Minibinder mutations against a Klebsiella type III secretion system protein

The target was a type III secretion system protein from Klebsiella.

Target sequence: MNTLQVPVINNSAAAPESSTVVNYFQDNSLLISKLSQSLKSNYLQDVDKRDVFDKDSEAYQVYGALTKLEQMASMNDVYRKENNIAGLQEINKLLKTIPSLA

Starting binder sequence: NNLNLKGKSPNIQFGLLYSNRFRKILEEKIEEYKKEGISKEILEKLRKAQNLFEEAIKVYEEAKDDEKAVKKAEKIWDEAFKYIDEFFEEID

All structures and binding effects described here were computed, and none were measured.

The Q13D mutant was predicted to bind far worse than the starting design, which served as the first reference. Gln13, in the binder's first helix, had hydrogen-bonded to target Gln71 and rested against Gln71 and Met75. Aspartate is shorter, charged and unable to donate a side-chain hydrogen bond, so it may have suited neither role. The mutant could not be placed reliably on the target, leaving its contacts unknown.

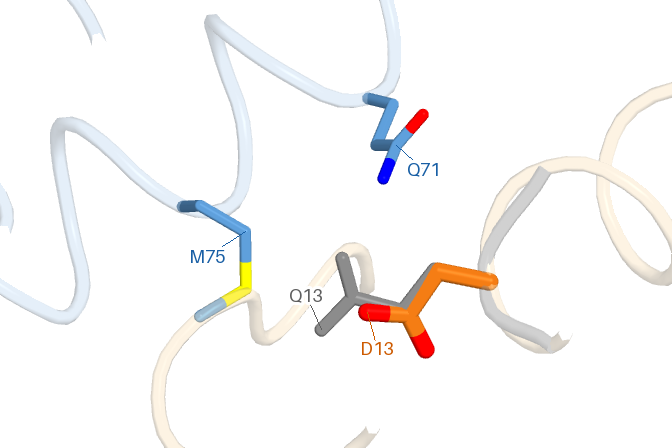
Q13D laid onto the earlier design's pose near target Gln71 and Met75, with the old side chain in gray, the new one in orange and target residues in blue. Here and below, any dashes link polar atoms that lie close in one sampled model; the discussion ignores those that don't recur across predictions.

L17I gave a mutant that was predicted to bind worse than the reference. One turn further along the helix, binder Leu17 had lain against target Glu70 and Gln71. Isoleucine is equally large and nonpolar but branches closer to the backbone, which suggested that shape mattered here, although the mutant's binding mode was uncertain.

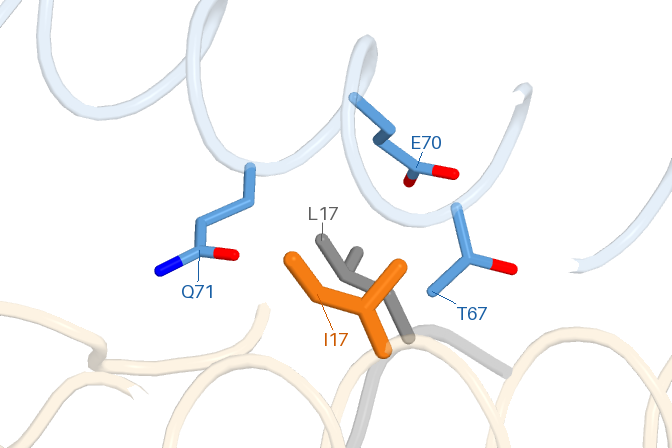
L17I beside target Thr67, Glu70 and Gln71.

With L17V, predicted binding was also worse. Valine shares isoleucine's early branch and is shorter, so it may have fallen short of the Glu70 and Gln71 surface that leucine covered. No dependable model of the complex was available to check this.

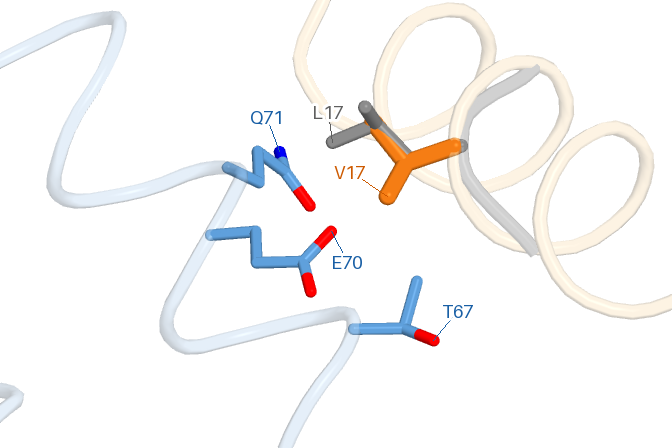
L17V with target Thr67, Glu70 and Gln71.

F81L, in the binder's third helix, left predicted binding about the same. Phe81 had touched target Phe53, Lys55 and Tyr60. Leucine kept Phe53 and Lys55, while binder Trp77 picked up the contact with Tyr60, perhaps compensating for the missing ring. Elsewhere, binder Gln13 lost touch with target Met75, and binder Tyr18 lost its hydrogen bond to the backbone of target Gly64. The reference kept Phe81.

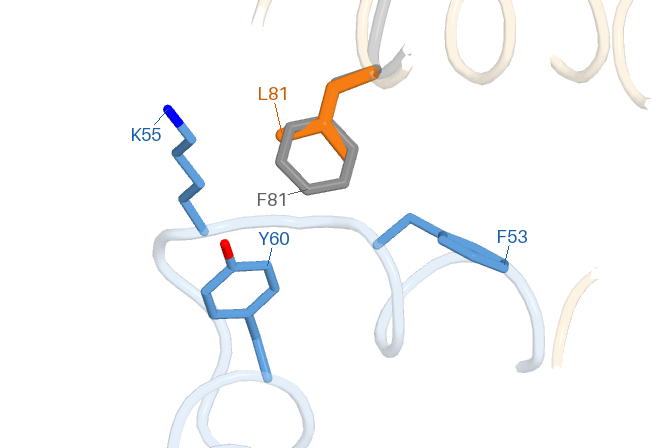
F81L near target Phe53, Lys55 and Tyr60.

The L17R mutant was predicted to bind far worse. Arginine could in principle have paired with target Glu70, but it replaced leucine's compact nonpolar contact with a long, charged chain, close to the binder's own Arg21. Poor packing or charge repulsion could have been responsible; the predicted arrangement was too uncertain to tell.

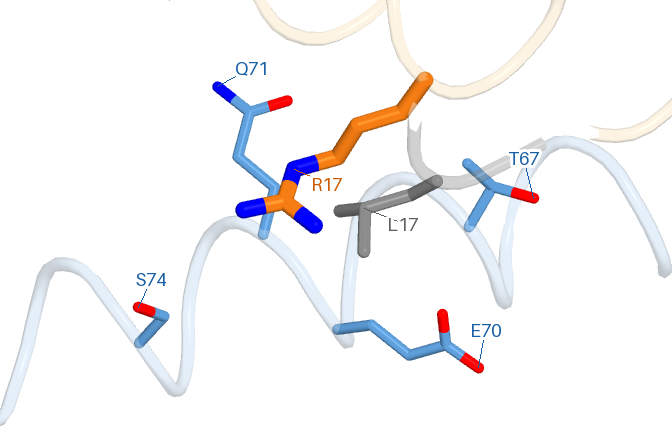
L17R among target Thr67, Glu70, Gln71 and Ser74.

R21Q made predicted binding worse. Binder Arg21 had leaned on target Tyr63, hydrogen-bonded to Thr67 and formed a salt bridge with Glu70. Glutamine can form hydrogen bonds but lacks arginine's reach and charge. Losing the salt bridge was therefore a plausible cause, though the mutant had no trustworthy position on the target.

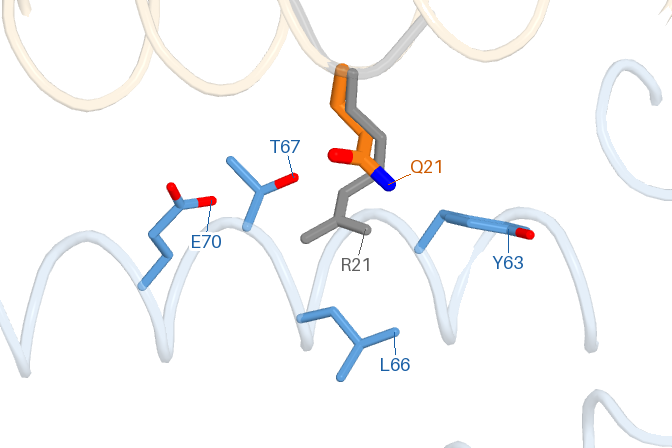
R21Q with target Tyr63, Leu66, Thr67 and Glu70.

The Y18M mutant was predicted to bind far better and became the reference. In the first helix, binder Tyr18 had contacted target Tyr60, Tyr63, Gly64 and Thr67, with hydrogen bonds to the backbone of Tyr60 and Gly64. Methionine gave up those bonds and the Tyr60 contact but stayed against Tyr63, Gly64 and Thr67. Binder Ile25 gained a contact with target Val52, while binder Gln13 came away from Met75 and binder Phe81 from Tyr60. These changes did not readily explain so large a gain. One possibility was that a flexible nonpolar chain fitted over the small Gly64 more easily than a rigid ring did, letting the helix settle.

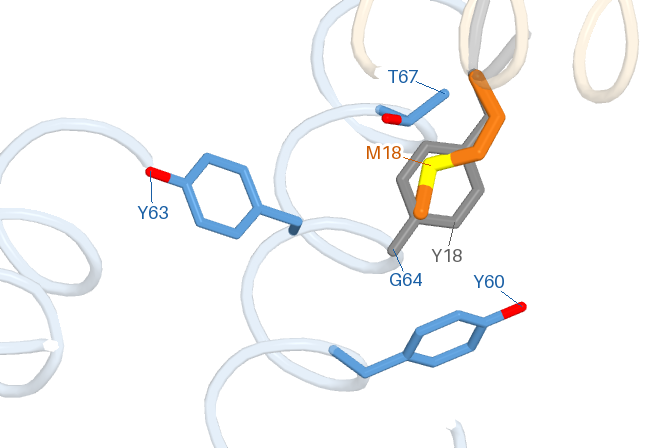
Y18M against target Tyr60, Tyr63, Gly64 and Thr67.

Adding K29M produced a mutant predicted to bind far better than the Y18M reference. Binder Lys29, further down the first helix, had lain against target Lys49, bringing like charges together. Methionine kept that contact and also reached target Phe53, and binder Phe88 gained a contact with Lys49. The mutation probably both relieved repulsion and extended the nonpolar cover around Phe53. The design carrying Y18M and K29M became the reference.

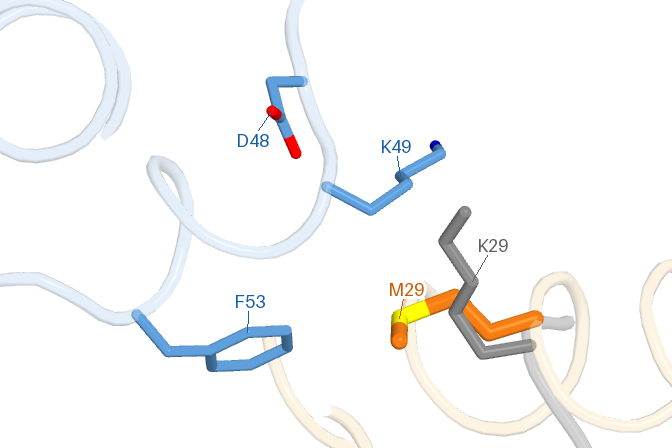
K29M near target Asp48, Lys49 and Phe53.

For F81M, predicted binding was essentially unchanged. In the reference, binder Phe81 touched target Phe53 and Lys55, whereas methionine held only Phe53. The packing against Lys55 apparently contributed little, and the mutation was not kept.

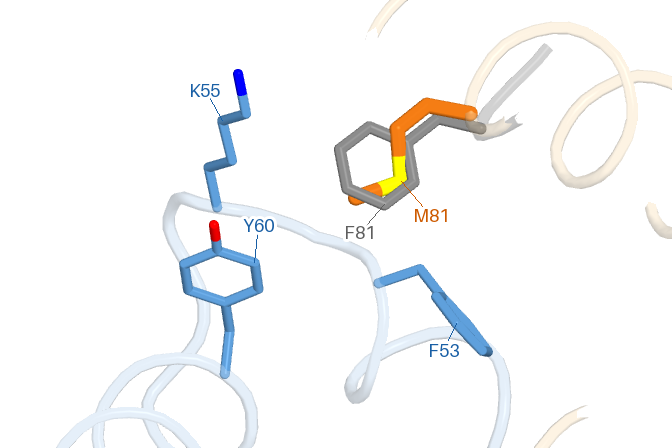
F81M with target Phe53, Lys55 and Tyr60.

The F22E mutant was predicted to bind worse. Binder Phe22, in the middle of the first helix, had sat among target Val52, Phe53 and Tyr60. Glutamate retained only Phe53, and a new contact between binder Met18 and target Tyr60 did not make up the difference. The likely cost was trading a broad aromatic surface for a charge in a largely nonpolar patch.

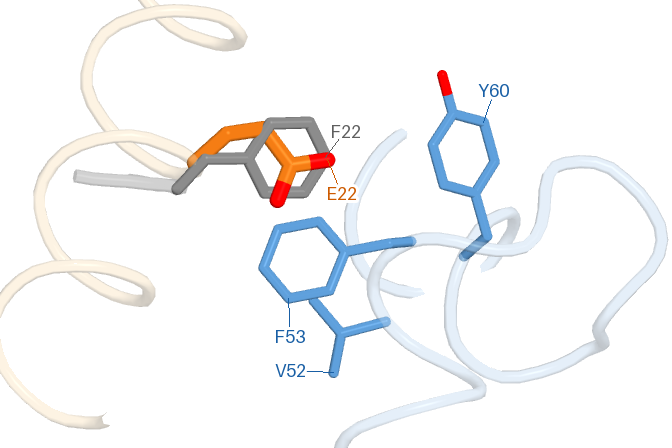
F22E beside target Val52, Phe53 and Tyr60.

N11D made no appreciable difference to predicted binding. Neither asparagine nor aspartate at this position in the binder's first helix made a lasting contact with the target, so the added charge probably had little to act on. The reference stayed as it was.

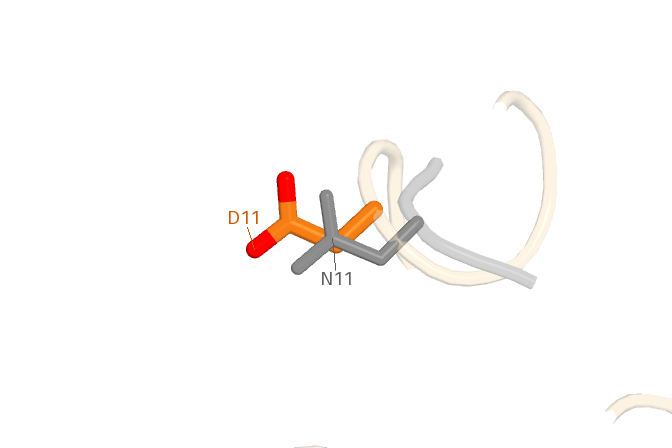
N11D, with no target residue close enough to be drawn.

With F14K, the binder was predicted to bind worse. Its Phe14 ring had covered target Gly64, Thr67 and Lys68, while lysine only grazed Thr67 and Gln71. Binder Leu17 gained a contact with Thr67, but this was not enough. A thin, charged chain was presumably a poor substitute for the ring, especially near the positive charge of target Lys68.

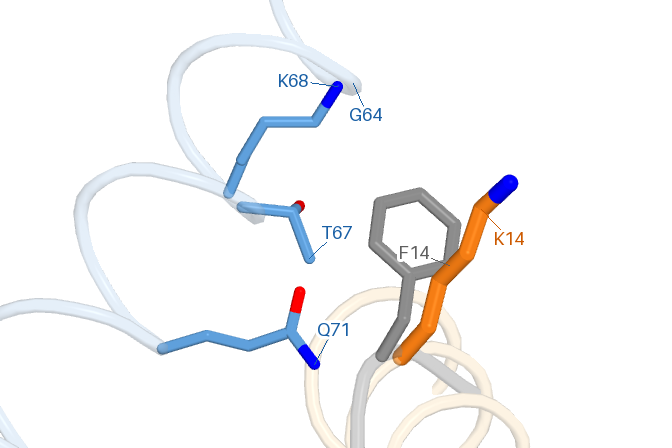
F14K with target Gly64, Thr67, Lys68 and Gln71.

The E32D mutant was predicted to bind about as well as the reference and was not carried forward. Binder Glu32, late in the first helix, had only brushed target Lys49, and the shorter aspartate made no persistent contact. So marginal an interaction seemed to matter little.

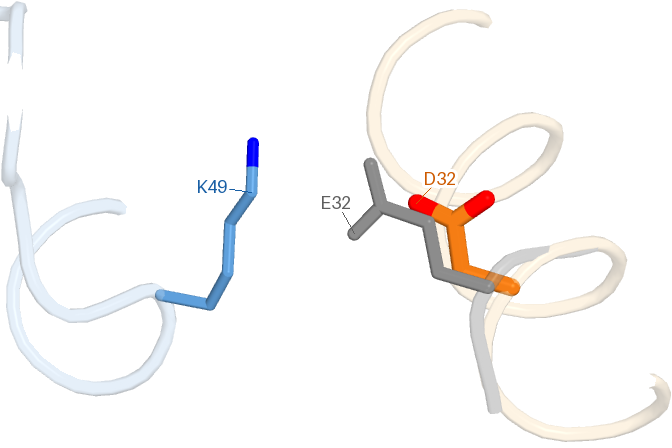
E32D near target Lys49.

F81I likewise left predicted binding roughly level. Isoleucine made only glancing contact with target Phe53 and Lys55, where phenylalanine had packed against both. Together with the leucine and methionine mutants, this suggested that binder position 81 did not need a ring or a close fit. Phe81 remained in the reference.

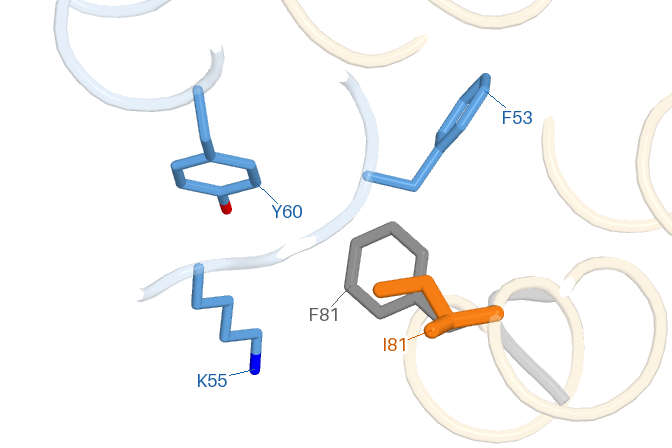
F81I beside target Phe53, Lys55 and Tyr60.

Predicted binding for the I84E mutant was about the same as for the reference. Glutamate, in the binder's third helix, still touched target Phe53 as isoleucine had. Binder Ile25 lost its contact with Phe53, and binder Lys6 formed a salt bridge with target Glu82. These changes may have offset each other, or position 84 may have been exposed enough to accept a charge. The mutation was not adopted.

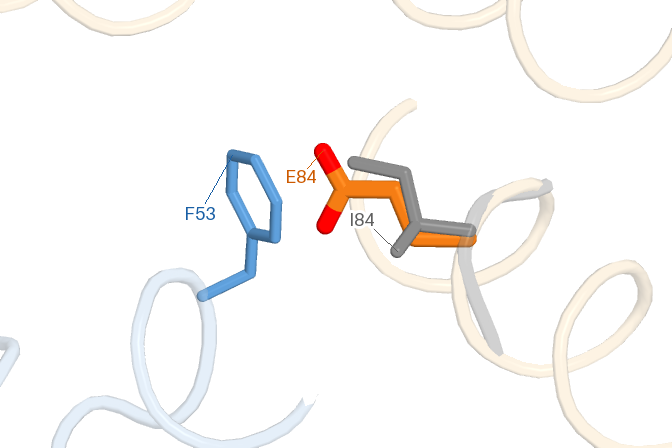
I84E next to target Phe53.

The L17S mutant was predicted to bind far worse. Where binder Leu17 had packed against target Glu70 and Gln71, the small, polar serine scarcely reached Thr67 and Gln71. The backbone hydrogen bond between binder Pro10 and target Gln71 also disappeared. Leucine thus appeared to help seat this end of the helix. Across the mutants at this position, a different nonpolar shape was costly, and a polar or charged side chain more so.

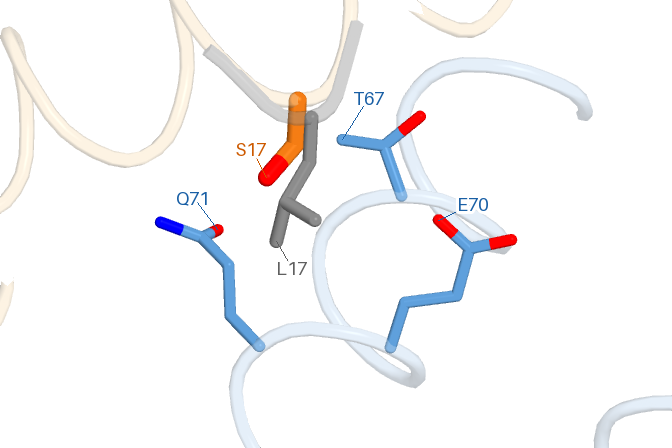
L17S with target Thr67, Glu70 and Gln71.

The best design overall carried Y18M and K29M. It was predicted to bind far better than the starting design, and its interface was modelled with confidence.

Final binder sequence: NNLNLKGKSPNIQFGLLMSNRFRKILEEMIEEYKKEGISKEILEKLRKAQNLFEEAIKVYEEAKDDEKAVKKAEKIWDEAFKYIDEFFEEID

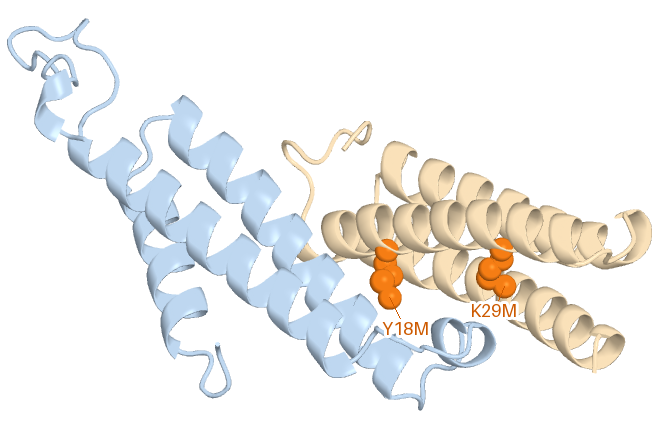
The whole final complex, with the target in pale blue, the binder in pale orange and the side chains that differ from the start as orange spheres.

The predictions favored a binder whose first helix carried the interface with well-fitted, mostly nonpolar side chains. That meant phenylalanine at 14 over target Gly64, Thr67 and Lys68, leucine at 17 against Glu70 and Gln71, and flexible methionine at 18 against Tyr63, Gly64 and Thr67. Further along, they favored phenylalanine at 22 on the Val52, Phe53 and Tyr60 patch, and uncharged methionine at 29 beside Lys49 and Phe53. The polar residues worth keeping were binder Gln13, hydrogen-bonded to target Gln71, and binder Arg21, paired with target Thr67 and Glu70.

The predictions argued against the charges tried at binder positions 13, 14, 17 and 22, against shortening or reshaping Leu17, against neutralizing Arg21, and against a lysine facing target Lys49. Positions 11, 32, 81 and 84 tolerated the mutations tried, with no clear predicted gain. Binder Asp78 and Asp92 formed modelled salt bridges with target Lys55 and Arg50, respectively, but their importance was not tested.